# Side-chain replacements in a minibinder against PilT

Target, the twitching motility protein PilT from unclassified Euryarchaeota (possibly a single domain): MIVILDSNALIMVFQFRINLESELNRILGSYEIVVPSTIKKELKTLKDKHAKIALSFSERYRTISANGNPDDSIIELAEKEKGVVVTNDRILKKRLREKNIPVVYLRGKNHLEIEGRV

Starting binder, 91 residues: QEKKENELFQQRMIRLYEVYEKLEESGDEKLVEEFLEVVEEMLKNLDAKFKKEIKKLVLEFIEDLKEANKKYAKIFTKMGKDFKKLVDKNQ

A model of the two together, with the target as the first chain:
């Protein structure tokens, strides 16, 4: 299962001390985390204090080349790979739901939940 | 094994950031020691590519601390020198 991270998914690891690997293992069991190159570019320009360490953390995972708007690139990649997206952005979650793409998101500032069929 | 290594890497990165946040408000040398201990542990357990990335991050953090917590800039300058020694020791 390909798991695609957006910027706020990487940031939440440090913002809320989320054990991303433990939660994804619990929810999915078998997965590979990937980060679109558009998301790394977005992190480089964000003024969030967690952006630098989130970017460095993201280098642990495979980068997939992508172009254009970050949200559009996530949706395109998720459709192509039949992947799951990790995001807390309400607008992106709505767009993913409309396309029947499974979404993993933060609940209660301390754990992840999944919406949709994997 | 790879999942376990990823979890350890994540835990160390989170701990590193926690200590960094405390150092934004403090010049406590025990916190500097804790920060450098986490860095040393990471350098011993990462391959060359990820060592380079972590070294870059740590240098940026130390420079950011000098700006964010100017009262203790001398402590953070010494921290940078001690970090350089760790880098040389853990090539």
């Amino acid at each position: 299962m390909i798991v695609i991270l957006d910027s706020n998914a990487l940031i939440m690891v440090f913002q809320f001390r989320i054990n991303l690997e433990s939660e994804l293992n619990r929810i999915l069991g078998s997965y590979e985390i990937v980060v679109p190159s558009t998301i790394k570019k977005e992190l480089k320009t964000l003024k969030d204090k967690h952006a630098k360490i989130a970017l460095s953390f993201s280098e642990r995972y495979r980068t997939i080349s992508a172009n254009g708007n970050p949200d559009d690139s996530i949706i395109e990649l998720a459709e192509k790979e039949k992947g799951v997206v990790v995001t807390n952005d309400r607008i992106l979650k709505k767009r993913l739901r409309e396309k029947n793409i499974p979404v993993v998101y933060l609940r209660g500032k301390n754990h992840l939940e999944i919406e949709g069929r994997v | 094994q790879e999942k376990k290594e990823n979890e350890l890497f994540q835990q160390r990165m989170i701990r590193l950031y926690e200590v960094y946040e405390k150092l934004e408000e403090s010049g406590d040398e025990k916190l500097v020691e804790e920060f450098l201990e986490v860095v040393e542990e990471m350098l011993k357990n990462l391959d060359a590519k990820f060592k380079k990335e972590i070294k870059k991050l740590v240098l940026e953090f130390i420079e950011d601390l000098k700006e964010a917590n100017k009262k203790y800039a001398k402590i953070f300058t010494k921290m940078g020198k001690d970090f350089k020694k760790l880098v040389d020791k853990n090539q």

The site on PilT had a hydrophobic centre formed by Val13, Phe14, Ile53 and Phe57. Beside it ran a loop carrying Arg17 and Asn19, and charged residues including Lys52, Glu59 and Arg60 lay around it. The binder covered this surface with its first and third helices.

All structures were computed, and each effect on binding reflects a prediction model's assessment of the interface rather than a measurement. Each candidate was compared with its parent, the best design up to that point.

## Q10N

Binder Gln10, in the first helix, touched target Phe57 and hydrogen-bonded to Asn19 and the Leu20 backbone. With asparagine in its place, predicted affinity was higher, and this candidate became the parent. Asn10 bonded to the backbone of both target Leu20 and Glu21, suggesting that the shorter amide better matched this stretch of main chain.

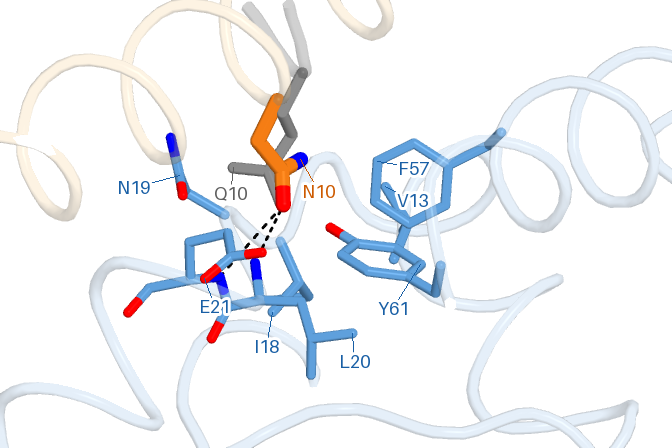
Q10N near target Asn19, Leu20 and Glu21, with the old side chain gray, the new one orange and target residues blue. The close-ups each come from a single predicted structure, whose polar contacts are dashed; the text follows the consensus of the predictions, so the two can differ.

## N10P and I14L

Proline replaced the backbone-bonding Asn10, and leucine replaced binder Ile14, which lay against target Val13 and Arg17. The candidate ranked far lower than the parent. Leu14 kept those neighbours and added Phe14, but Pro10 made no hydrogen bonds. Proline also disturbs helices, making it the likelier cause, although neither replacement was tested alone.

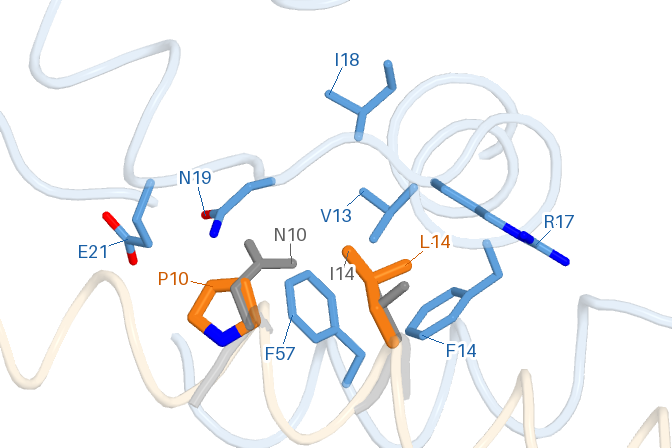
N10P and I14L with target Val13, Phe14, Arg17 and Phe57.

## N10M and E18W

Binder Asn10 became methionine, while Glu18, salt-bridged to target Arg17, became tryptophan. The pair was predicted to weaken binding. Met10 touched more of the target, including Val13, but could not bond to its backbone, and Trp18 met Arg17 without an opposing charge. Either polar loss could have outweighed the extra packing.

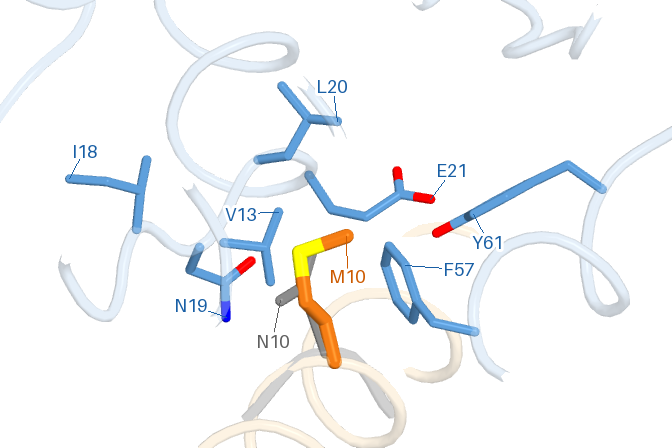
N10M among target Val13, Leu20, Glu21 and Phe57.

## N6D and N10H

Aspartate replaced binder Asn6, which rested on target Glu21, and histidine replaced Asn10 one turn along. Predicted affinity was much lower. Asp6 gained a salt bridge to target Arg60, while His10 bonded to the backbone of Ile18 and Leu20 but not Glu21. That shift may have mattered, as may the loss of binder Glu53's bond to target Ser56.

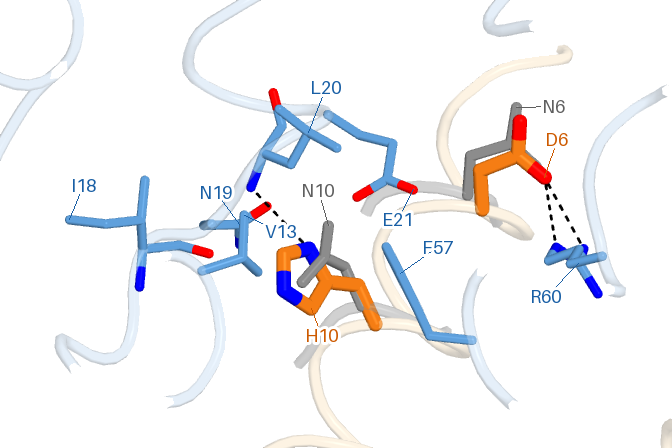
N6D and N10H with target Ile18, Leu20, Glu21 and Arg60.

## E7K and F50L

Binder Glu7, touching target Glu21 and Ser22, became lysine. In the third helix, Phe50, against target Ser56, Glu59 and Arg60, became leucine. The candidate scored about level with the parent and was not kept. Lys7 retained Ser22, and Leu50 retained Glu59 and Arg60, so neither the acid nor the ring appeared essential.

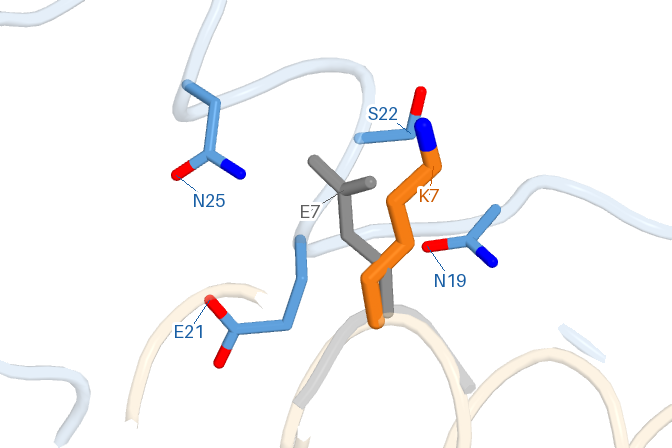
E7K beside target Asn19, Glu21 and Ser22.

## N6A and E7D

Binder Asn6 and Glu7, both contacting target Glu21, were shortened to alanine and aspartate. Predicted affinity hardly moved, and the parent stayed. Ala6 still reached Glu21, while Asp7 exchanged its packing for another hydrogen bond to target Asn19, perhaps an even trade.

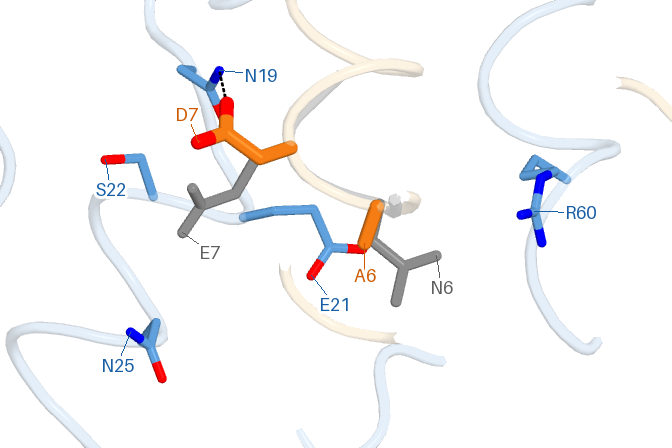
N6A and E7D with target Asn19, Glu21 and Ser22.

## N6V

Valine replaced binder Asn6 next to target Glu21. This candidate scored far below the parent. Val6 kept that contact, and binder Lys3 lost its bond to target Asn25, but the same loss had been tolerated with E7K and F50L. The contacts therefore did not explain the drop; a β-branched side chain may have fitted this particular helical position poorly.

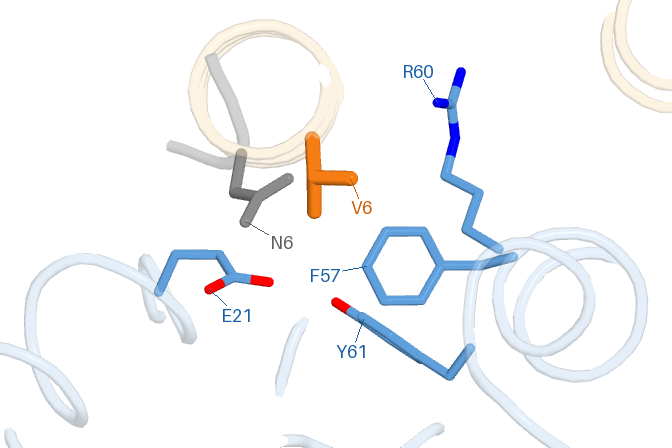
N6V near target Glu21, Phe57 and Arg60.

## E7V and F50M

Binder Glu7, beside target Glu21 and Ser22, became valine, and Phe50, on target Ser56, Glu59 and Arg60, became methionine. Together they were predicted to strengthen binding, and both joined Q10N in the new parent.

Val7 preserved the old contacts, Met50 kept Glu59 and Arg60, and binder Lys49 gained a hydrogen bond to the target Glu59 backbone. Placing a small nonpolar group instead of an acid beside Glu21 may have helped, as may methionine's flexibility, but their contributions could not be separated.

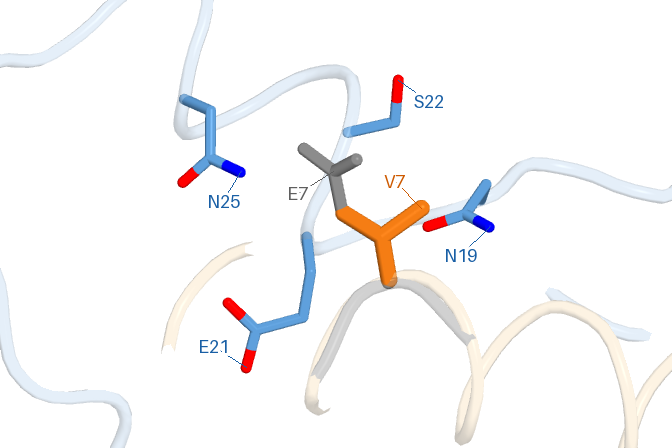
E7V beside target Asn19, Glu21 and Ser22.

## Y17F

Binder Tyr17, nestled against target Phe14, His50 and Ile53, lost its hydroxyl. The ranking was essentially unchanged, so tyrosine stayed. Phe17 had the same neighbours, suggesting that the ring did the work.

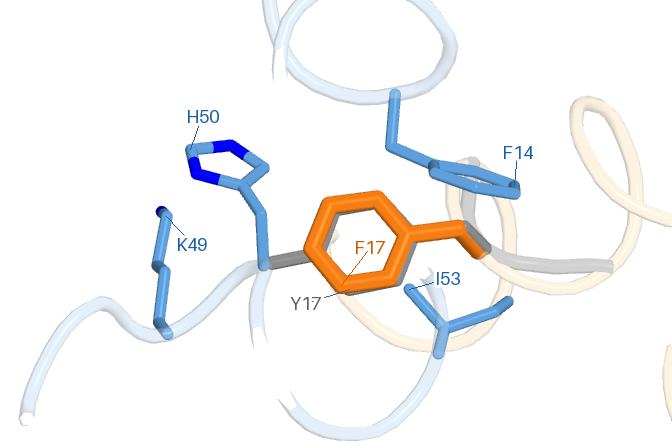
Y17F against target Phe14, His50 and Ile53.

## N10H

Histidine alone replaced binder Asn10, which in this parent bonded to target Tyr61 as well as the Leu20 and Glu21 backbone. The candidate was inferior by the score. Of those hydrogen bonds, His10 kept only the one to Leu20. No other residue tried here reproduced asparagine's bond to the Glu21 backbone, a plausible basis for the preference.

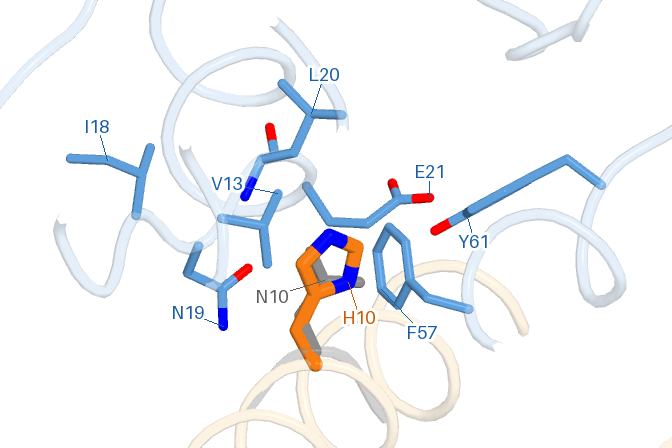
N10H with target Leu20, Glu21 and Tyr61.

## Q11M and E53L

Binder Gln11, which only grazed target Asn19, became methionine. Binder Glu53, bonded to target Ser56 and touching Glu59, became leucine. Predicted affinity was similar, and neither was adopted. Met11 remained peripheral and Leu53 lost Ser56, though a new salt bridge from binder Lys49 to target Glu59 may have compensated.

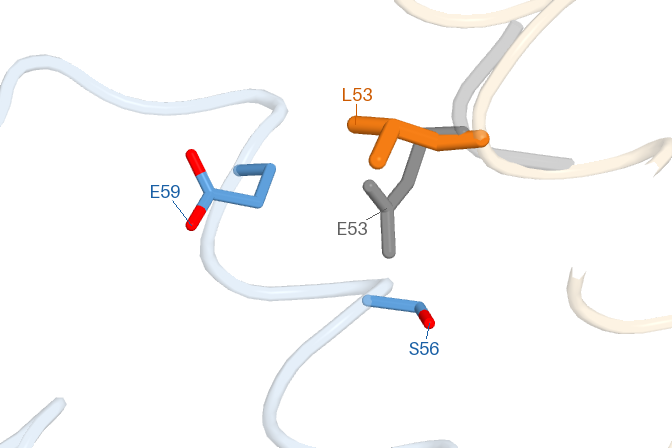
E53L beside target Ser56 and Glu59.

## E18Y and D64E

Binder Glu18 and Asp64, salt-bridged to target Arg17 and Lys52 respectively, became tyrosine and glutamate. The candidate ranked alongside the parent without displacing it. Tyr18 lay against Arg17, while binder Glu64 and Glu60 both paired with Lys52. The Arg17 bridge was apparently dispensable, or its loss was offset.

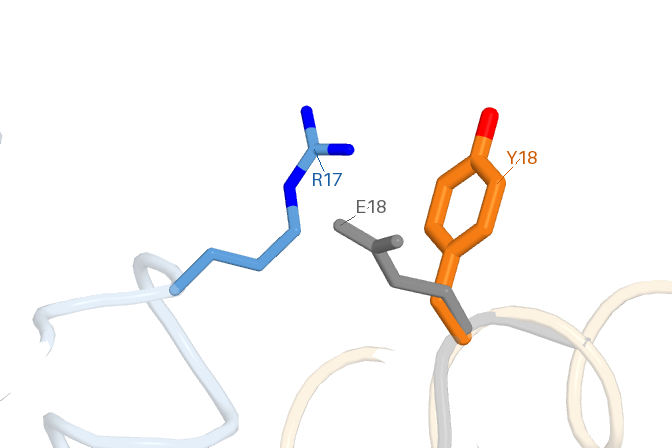
E18Y beside target Arg17.

## E18M and L57I

Methionine replaced binder Glu18, the partner of target Arg17, and isoleucine replaced Leu57, which spanned target Lys52, Ile53 and Ser56. No clear change in binding was predicted, and the parent stood. Met18 still touched Arg17, whereas Ile57 reached only Lys52. Binder Lys49 again paired with target Glu59, possibly balancing the losses.

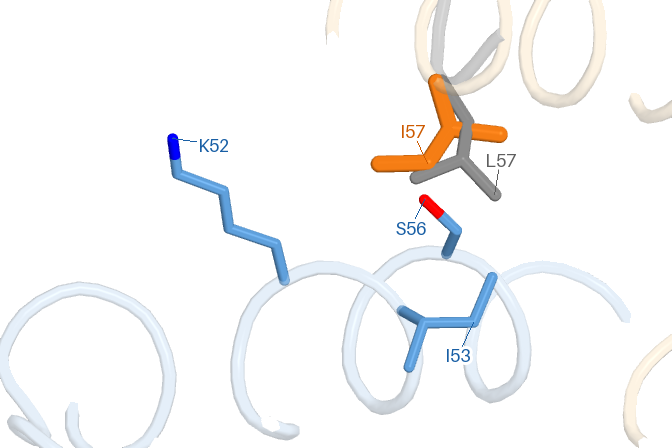
L57I near target Lys52, Ile53 and Ser56.

## N6H

Binder Asn6, touching target Glu21 and now bonded to Arg60, became histidine. The candidate scored about the same and was set aside. His6 hydrogen-bonded to Glu21 instead, so one polar contact seemed to substitute for another.

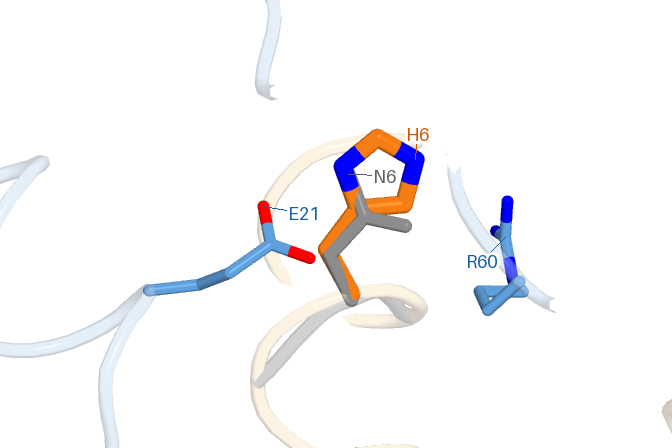
N6H with target Glu21 and Arg60.

## F61V

Binder Phe61, resting on target Ile53, was reduced to valine. Predicted affinity held steady, and the parent was retained. Val61 had no lasting contact with the target. Either the ring contributed little, or a new bond from binder Tyr17 to target His50 made up for it.

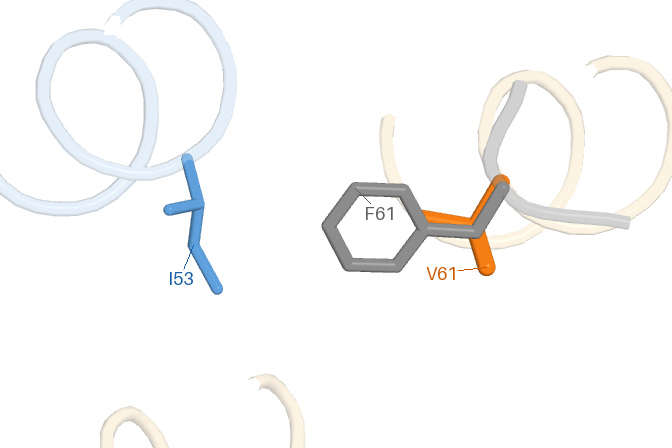
F61V near target Ile53.

## K3R

Arginine replaced binder Lys3, which touched target Asn25 and bonded to the Gly29 backbone. The two designs ranked about equally, so lysine remained. Arg3 lost Asn25 but preserved the charge and the backbone bond, which probably sufficed.

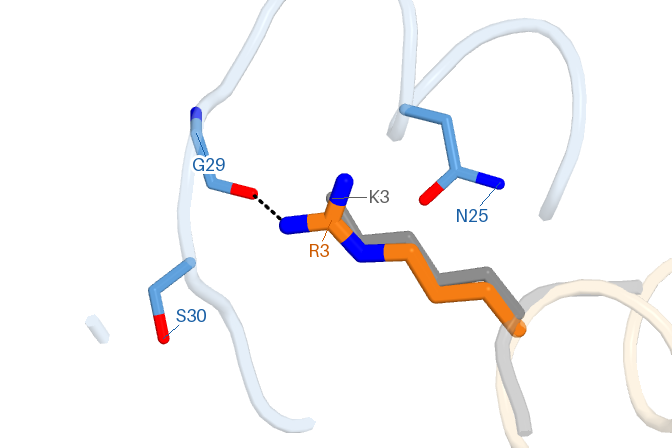
K3R with target Asn25, Gly29 and Ser30.

## F9A and F61Y

Binder Phe9, against target Phe57 and Arg60, became alanine, and Phe61, on target Ile53, became tyrosine. This candidate was comparable by the score and was not carried forward. Ala9 merely brushed Arg60, while Tyr61 kept Ile53. New polar contacts from binder Asn6 and Lys49 may have masked the lost packing.

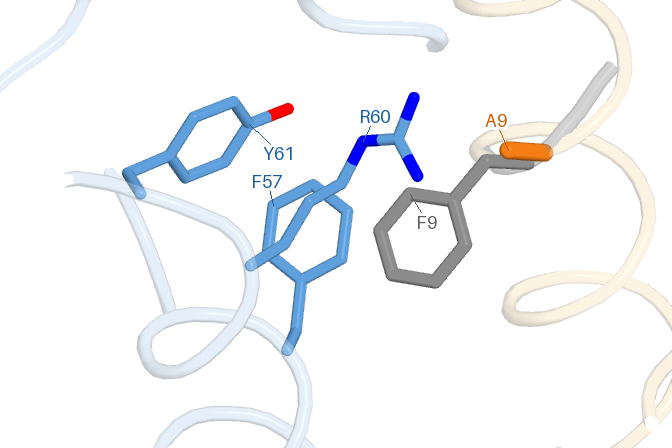
F9A near target Phe57, Arg60 and Tyr61.

## The final design

The best design carried E7V, Q10N and F50M. It ranked far higher than the starting binder, and its interface was predicted with confidence.

Final sequence: QEKKENVLFNQRMIRLYEVYEKLEESGDEKLVEEFLEVVEEMLKNLDAKMKKEIKKLVLEFIEDLKEANKKYAKIFTKMGKDFKKLVDKNQ

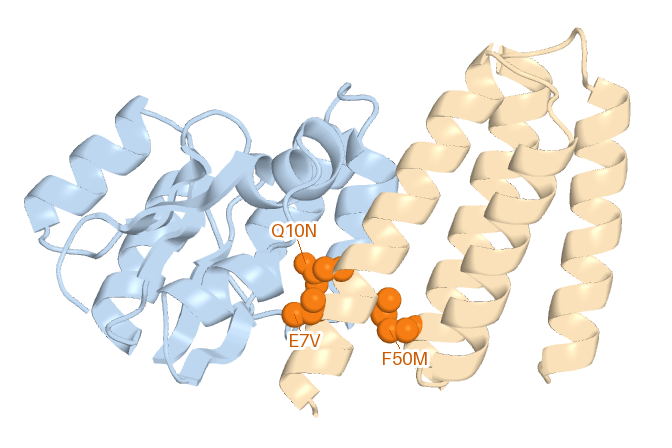
The final complex, with the target pale blue, the binder pale orange and the side chains changed by E7V, Q10N and F50M as orange spheres.

## What PilT wants from a binder

The predictions most clearly favored asparagine at binder position 10, a short amide able to bond to the backbone of target Leu20 and Glu21. They also favored Val7 and Met50 as a pair.

Binder Met13, Ile14 and Tyr17 covered the hydrophobic centre, suggesting a need for nonpolar side chains there. Either tyrosine or phenylalanine served at 17, but Met13 was never varied and Ile14 never alone. Binder acids at 18, 21 and 64 met target Arg17, Lys49 and Lys52, although 18 also accepted neutral residues in some pairings. Positions 3, 9, 11, 53, 57 and 61 tolerated the replacements tried.

The predictions argued against valine at 6 and against glutamine or histidine at 10. Candidates with proline or methionine at 10 also ranked lower, though each carried a second replacement. At that position, well-placed hydrogen bonds appeared to be worth more than additional packing.